# Nanobody variants against the UPF0102 protein Tph_c10340

The target was Tph_c10340, a UPF0102 family protein from the Terrabacteria group, possibly represented here by a single domain. The site covered a helix bearing both basic and hydrophobic side chains, a neighbouring strand and nearby loops.

Target sequence: MGSARSVGLRGEELALSFLSRLGYHLLEKNYRCRLGEIDLIMKDGQNLVFIEVKTRRSDSYGAPQEAVGPLKQAKIRKLARYYLMTKGIREQQVRFDVVAIRFGGGKYHIEHLKGVF

Starting nanobody: DVQLVESGGGLVQAGGSLRLSCAASGFTFSDTLLYWGRQAPGKGREWVSGILLEDNLTAYASSVKGRFTISRDNAKNTLYLQMNNLKPEDTALYYCARHGSSYIIRSYWGQGTQVTVSS

Predicted structure:
């Protein structure tokens, strides 16, 4: 495994590959504006899905992969509204997902948490 | 009830200016995303400019950037669009809109105000 930055970059690519194989279509990767960042924005059928990718090494001691906290959830919802505004989208069903990836022992494990906020 | 009432449209020569107003009522501005859109004859609706009120974050379509300025007056619950250096292709029905904050994001629309730019 590489550095923490390298693990994060690999995690985002793994999440993208995983979701793409499930039939999701990529719209934005690492979307940024003054409000912050969204790791992935994809379509899953009629849903526009805003995705937070969380990665860690399994040899790291500490709390388990956490749910997105209330402040981050509010920020992501605000970013989603801003994104839709810039695209001129008037009505859209949205969903907020987390993809949690753990690296260790030459392996990785992906947990996809759909609609967690 | 949410109400959005646009005004300030009219006929103007190319190169001219207009200022549109949108009087809003029936909602709280503090967590509201407001924007201007337009619809030209025979075309779909086009997003023009928006503002996320709490953060003072503005955005513009590339076709109007540098010519149009979105602004607001919180005391009057009014959104503005200053349109400078108008072109015939800016001819459209202009409307203001508000995004809701639910997990199904919907827009509320005004009736619009006509802008006609003659060549």
């Amino acid at each position: 495994m590489g550095s923490a930055r390298s693990v994060g970059l690999r995690g985002e690519e793994l999440a993208l590959s995983f979701l793409s194989r499930l039939g999701y279509h990529l719209l934005e990767k690492n979307y940024r504006c003054r409000l912050g960042e969204i790791d992935l924005i994809m379509k899953d059928g009629q849903n526009l899905v805003f995705i937070e990718v969380k990665t860690r090494r399994s040899d790291s001691y500490g709390a388990p992969q956490e749910a997105v906290g209330p402040l981050k959830q509010a920020k992501i919802r605000k970013l989603a509204r801003y994104y839709l505004m810039t695209k001129g989208i008037r009505e859209q069903q949205v969903r907020f997902d987390v993809v949690a990836i753990r690296f260790g022992g030459g392996k990785y494990h992906i947990e996809h948490l759909k609609g967690v906020f | 009830d949410v109400q959005l009432v646009e005004s300030g449209g009219g006929l103007v020569q190319a190169g001219g200016s207009l200022r549109l107003s949108c009087a809003a009522s029936g909602f709280t501005f503090s967590d509201t995303l407001l924007y201007w859109g337009r619809q030209a004859p025979g075309k779909g609706r086009e997003w023009v400019s928006g503002i996320l009120l709490e953060d003072n974050l503005t955005a513009y379509a590339s076709s109007v950037k540098g010519r149009f300025t979105i602004s607001r007056d919180n005391a009057k619950n009014t959104l503005y669009l200053q349109m400078n250096n108008l072109k015939p292709e800016d001819t459209a029905l202009y409307y203001c809109a508000r995004h809701g904050s639910s997990y199904i994001i919907r827009s509320y629309w005004g009736q619009g105000t006509q802008v006609t730019v003659s060549s």

All structures and binding verdicts here came from computation rather than experiment. Each mutant was made from the incumbent, the best design so far, and compared with it. Numbering is sequential along each chain, without an antibody scheme, and all swaps were in the binder.

## I104N

Swapping I104 in CDR3 for asparagine made the nanobody less likely to bind, by the model. A branched hydrophobic side chain became a polar amide, but neither design could be placed reliably on the target, so contacts offered no explanation. The start remained the incumbent.

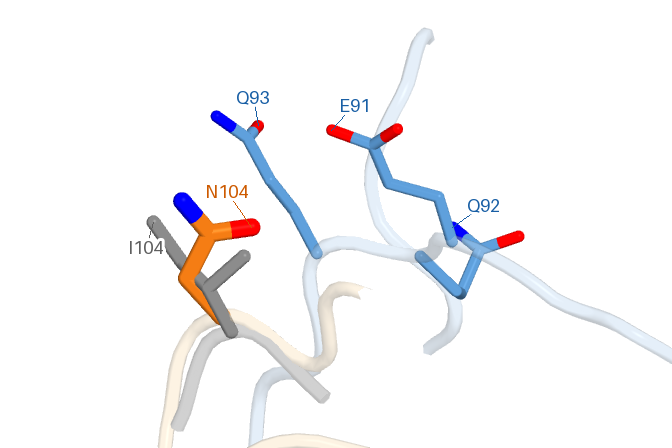
I104N beside target E91, Q92 and Q93, with the old side chain gray, the new one orange and target residues blue. Dashes in these pictures mark polar contacts in a single prediction; the text goes by what most predictions agree on, which may be fewer bonds.

## L33I + S102G

The model rated L33I + S102G more likely to bind, and the pair was carried forward. Unlike the start, this mutant had a well-defined pose. I33 in CDR1 lay against R81 and M85 of the target helix, while G102 in CDR3 only grazed target V94. Earlier branching at 33 or extra backbone freedom at 102 could have helped, but the two were not separated.

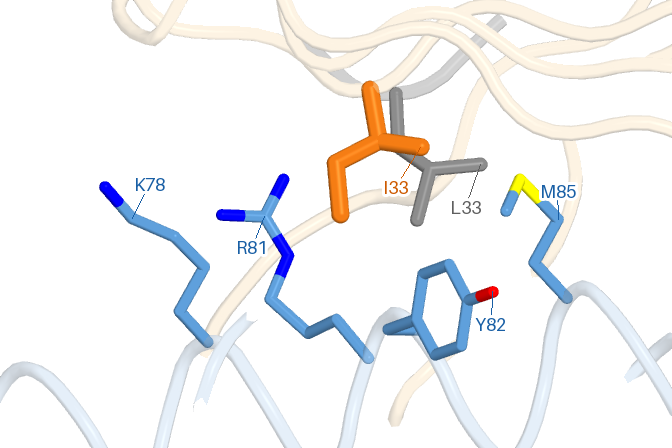
L33I with target K78, R81, Y82 and M85.

## L52D + H99E

With L52D + H99E, predicted binding became far less likely. In the incumbent, L52 of CDR2 touched target L35, K78 and Y82, while H99 of CDR3 hydrogen-bonded to target R81 and rested on L84 and M85. The mutant had no dependable pose. Acids might seem suited to a lysine and an arginine, but burying them among these hydrophobic neighbours probably cost too much.

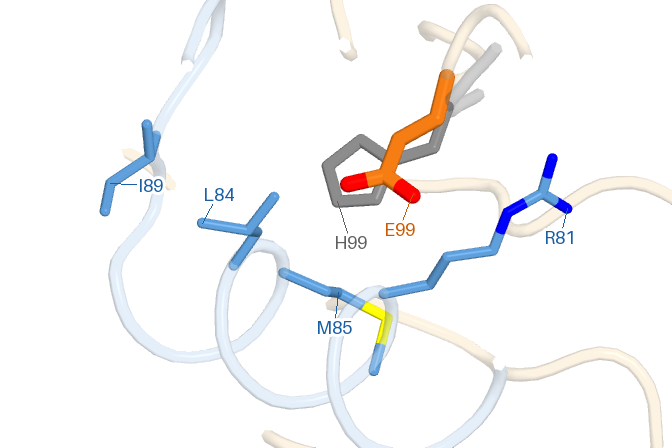
H99E near target R81, L84, M85 and I89.

## L57F + H99T

L57F + H99T came out far more likely to bind in the model and became the incumbent. In CDR2, F57 kept leucine's contacts with target R34 and L35 and also reached Y82, suggesting that the ring filled this patch better.

T99 retained a backbone hydrogen bond to target R81 and packed against it, giving up histidine's side-chain bond and its contacts with L84 and M85. Binder I105 gained target A80, while binder S107 stopped packing against target R90. Neither swap could take sole credit.

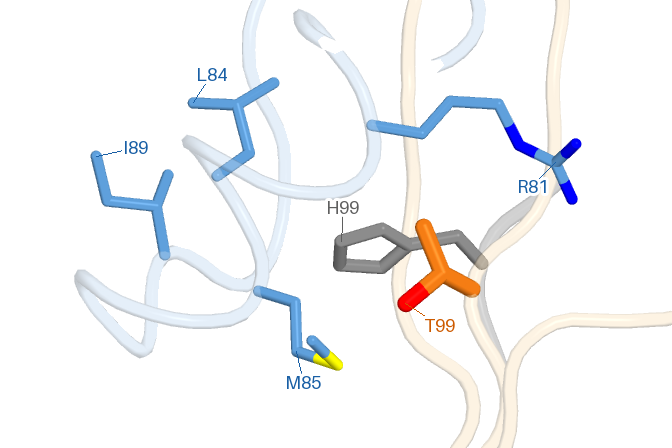
H99T among target R81, L84, M85 and I89.

## F57Y + R106S

The F57Y + R106S mutant was less likely to bind, according to the model. Y57 preserved the ring's packing and added a hydrogen bond to target Y82. In CDR3, S106 offered target E91 a hydrogen bond where arginine had supplied packing and a salt bridge, and binder Y103 lost target F96. Losing the charge pair was a plausible cause, although the tyrosine hydroxyl may have contributed.

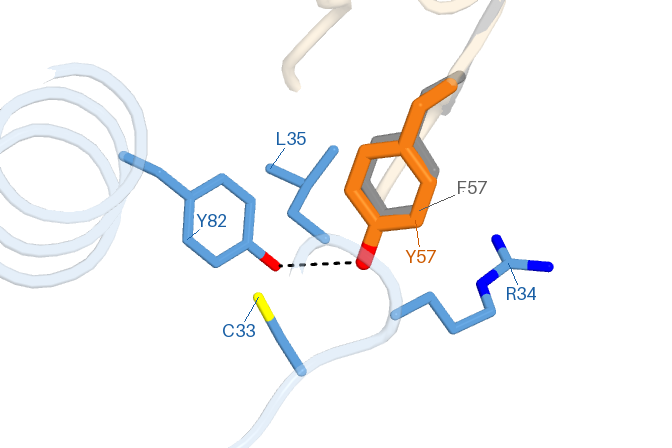
F57Y with target C33, R34, L35 and Y82.

## F57Q

On its own, F57Q left the design far less likely to bind, by the model. Glutamine held on to target R34 but lost L35 and Y82, and binder D55 no longer packed against target K78. A flexible polar amide was apparently a poor substitute for a ring on this hydrophobic surface.

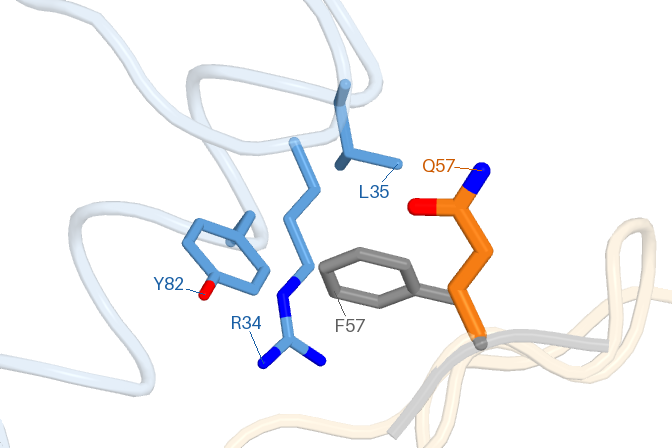
F57Q beside target R34, L35 and Y82.

## G100L + R106G

Binding was predicted to be far less likely after G100L + R106G, both in CDR3. The G100 backbone had hydrogen-bonded to target R81, and R106 had formed the salt bridge with target E91. No reliable pose remained. Crowding near the helix, loss of the charge pair, or both could have been responsible.

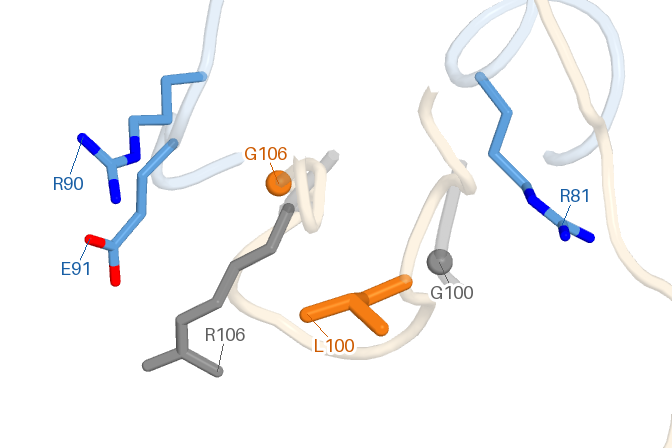
G100L + R106G with target R81, R90 and E91.

## G100W

The model judged G100W far less likely to bind. Glycine had brought its backbone within hydrogen-bonding reach of target R81, whereas the tryptophan mutant could not be placed with confidence. This single swap suggested that the position had little spare room, or needed a backbone shape that glycine adopts most easily.

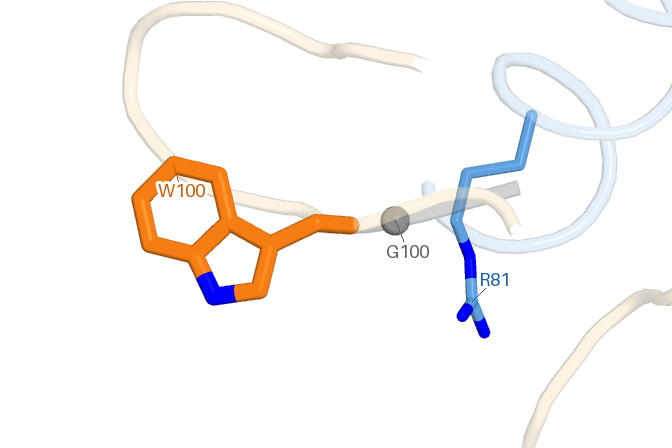
G100W next to target R81.

## F57V + G100Q

Combining F57V + G100Q made modelled binding far less likely. Valine still touched target R34 and L35 but fell short of Y82, which binder I33 picked up. Q100 made no lasting contact, and the backbone bonds from binder positions 99 and 100 to target R81 disappeared. Binder Y103 also lost target F96 and F117, suggesting a disturbance that spread along CDR3.

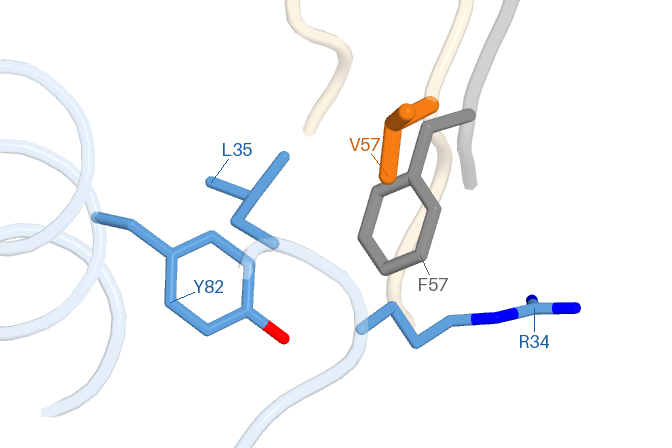
F57V against target R34, L35 and Y82.

## S107Y

S107Y, late in CDR3, was far less likely to bind in the prediction. Serine had shared a main-chain hydrogen bond with target R90, and with tyrosine no convincing pose emerged. Even a backbone bond requires the attached side chain to fit, and the large ring probably obstructed the approach to this target loop.

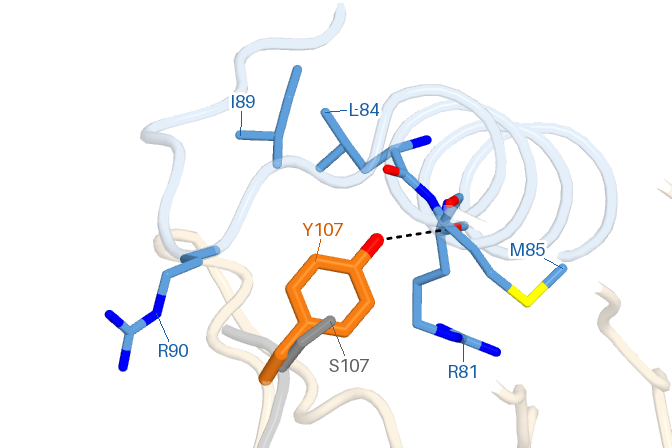
S107Y with target R81, L84, M85, I89 and R90.

## Y103V + I105L

By the model, the CDR3 pair Y103V + I105L was far less likely to bind. Both positions kept their main-chain bonds to the target strand, at V94 and Q92 respectively. However, V103 lost tyrosine's contacts with target F96 and F117, and L105 lost target A80 while retaining R81, L84 and V94.

Binder G100 and S101 also lost their hold on target R81, as did binder L52 on target Y82. Strand pairing alone seemed insufficient once the surrounding fit loosened.

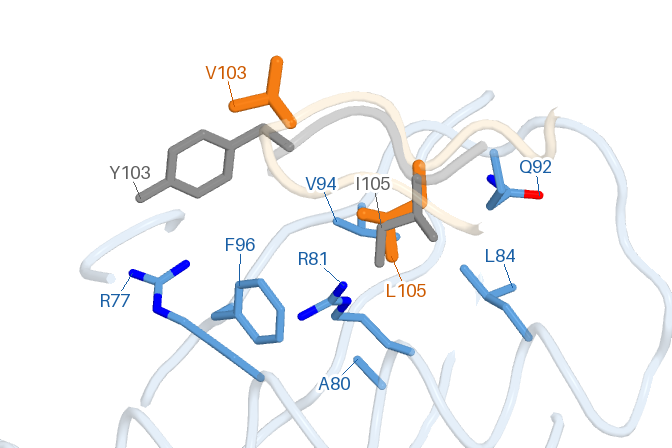
Y103V + I105L among target residues including A80, R81, L84, Q92, V94 and F96.

## Y103S

Y103S was about as likely to bind as the incumbent, by the model, and was not kept. Serine preserved the main-chain bond to target V94 while giving up the packing against F96 and F117. The ring therefore looked dispensable, which cast suspicion on I105L in the previous mutant, although valine need not behave like serine.

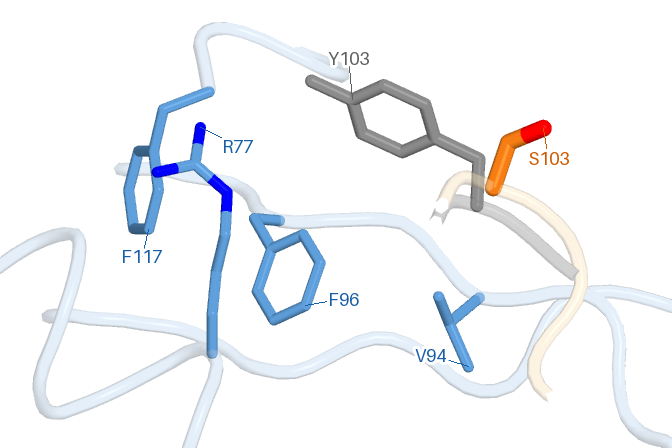
Y103S near target R77, V94, F96 and F117.

## T99L

T99L made the nanobody more likely to bind in the model and was carried forward. Leucine kept threonine's backbone bond and packing with target R81 and extended to M85 and I89. Binder S107 also gained a hydrogen bond to the target I89 backbone.

Better hydrophobic coverage apparently outweighed the losses: binder L52 and I105 came away from target Y82 and A80 respectively, and binder E54 lost its salt bridge with target K78.

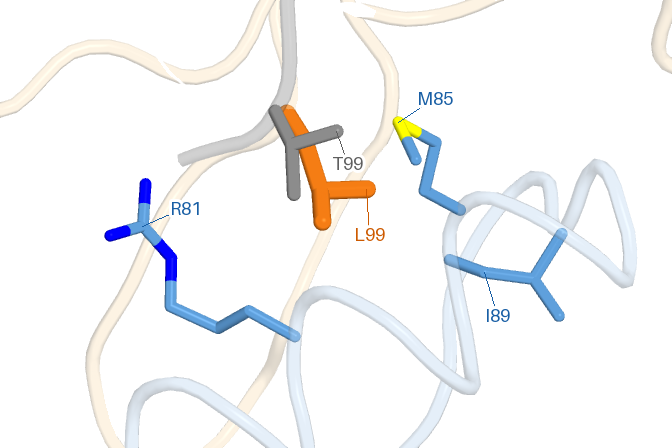
T99L beside target R81, M85 and I89.

## I33E + Y103M

The model found I33E + Y103M less likely to bind. E33 gained a salt bridge to target R81 but lost isoleucine's contact with M85. M103 kept the main-chain bond to target V94 while losing F96 and F117.

Elsewhere, binder L52 and I104 gained packing with target Y82 and Q93, while binder D55 and S101 lost theirs with target K78 and R81. Since position 103 had tolerated serine, the charge at 33 was the likelier cause, though it was not tested alone.

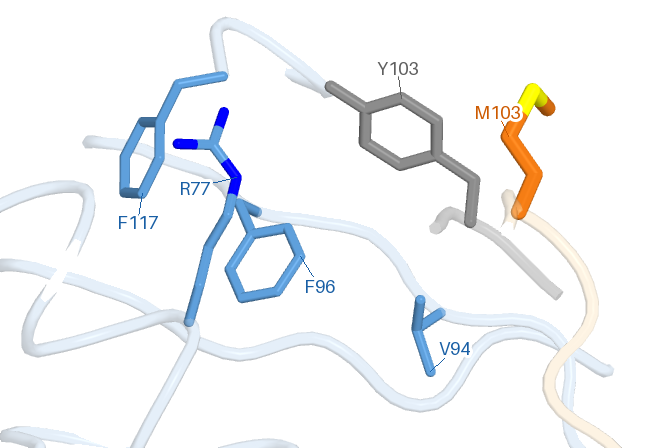
Y103M with target R77, V94, F96 and F117.

## G102L

Predicted binding became less likely with G102L. Leucine, like glycine, merely brushed target V94, and neighbouring binder Y103 stopped packing against target F117. That loss explained little given the Y103S result, so an effect on loop shape seemed more plausible.

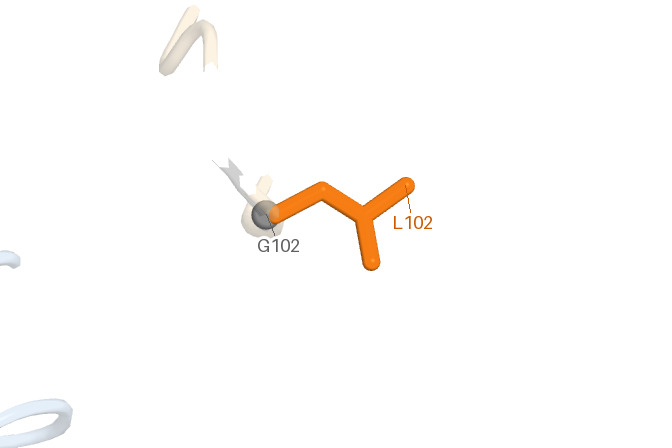
G102L, with no target residue close enough to draw.

## I51Y

I51Y in CDR2 left the modelled likelihood of binding essentially unchanged, and the incumbent stayed. Isoleucine had only skimmed target M85, and tyrosine made no consistent contact. The position seemed to contribute little to the interface.

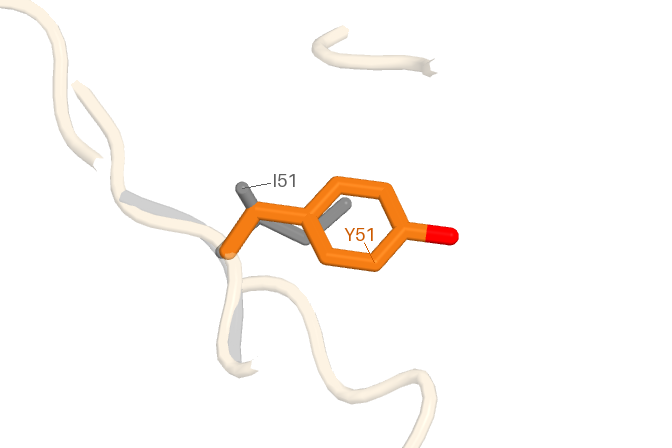
I51Y, with no target residue near enough to appear.

## L99Y

The L99Y mutant was far less likely to bind, by the model. Tyrosine packed against target R81, L84 and M85 and hydrogen-bonded to the backbones of L84, M85 and I89. Binder I104 and I105 also gained contacts with target Q93 and R81.

However, leucine's backbone bond to target R81 and packing with I89 vanished, along with binder S101's contact with R81 and binder S107's bond to I89. The ring may have pushed CDR3 out of position, at a cost its new contacts could not repay.

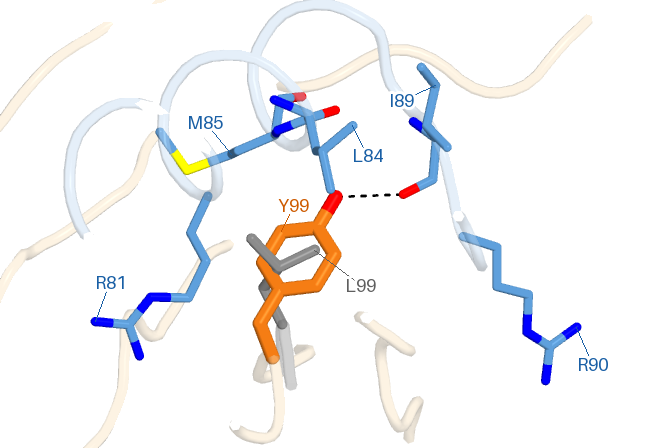
L99Y among target R81, L84, M85, I89 and R90.

## F57P + L99A

For F57P + L99A, the model made binding far less likely. The incumbent's F57 had covered target R34, L35 and Y82, and its L99 had covered target R81, M85 and I89. The mutant had no trustworthy pose. Both swaps removed hydrophobic bulk, and proline may also have distorted the CDR2 backbone.

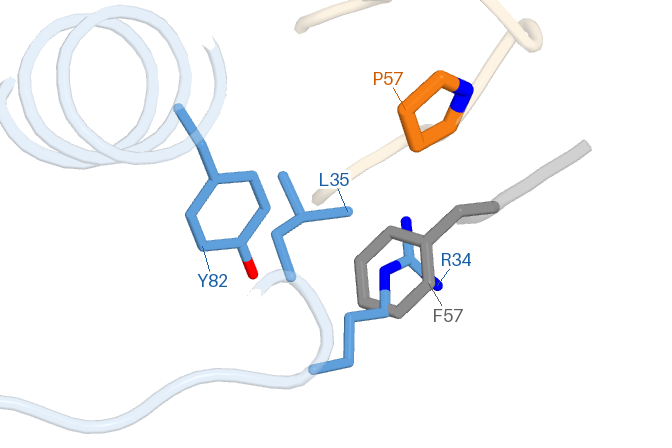
F57P beside target R34, L35 and Y82.

## The best design and what the predictions favored

The best design carried L33I + L57F + H99L + S102G, with position 99 reached by way of threonine. It had a confidently predicted interface and was far more likely to bind than the start, by the model.

Final nanobody: DVQLVESGGGLVQAGGSLRLSCAASGFTFSDTILYWGRQAPGKGREWVSGILLEDNFTAYASSVKGRFTISRDNAKNTLYLQMNNLKPEDTALYYCARLGSGYIIRSYWGQGTQVTVSS

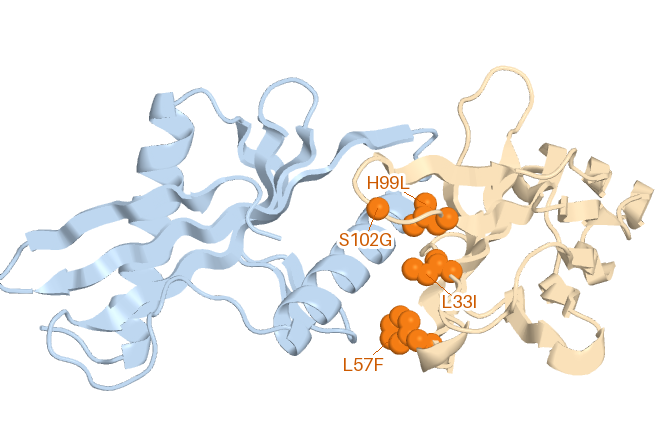
The whole final complex, with the target pale blue, the binder pale orange and side chains differing from the start as orange spheres.

Around the target helix, the predictions favored well-sized hydrophobic side chains: phenylalanine at binder 57 against target R34, L35 and Y82, leucine at binder 99 against target R81, M85 and I89, and, less certainly, isoleucine at binder 33. Binder L52 and D55 met target K78, while binder Y35 and framework W47 helped cover target M85.

Along the target strand and adjoining loop, they favored main-chain pairing from binder 103, 105 and 107 to target V94, Q92 and R90. That arrangement fared best with glycine at binder 100 and 102 and a small serine at 107. Binder I105 and the salt bridge from binder R106 to target E91 looked worth keeping, though both were changed only in paired swaps. Binder 51 and the side chain at 103 allowed some latitude.

The predictions argued against acids in the hydrophobic patches, small or polar residues at binder 57, tyrosine at 99, and added bulk at 100, 102 or 107. Extra hydrogen bonds or salt bridges were no guarantee of a gain when existing packing or backbone contacts were lost.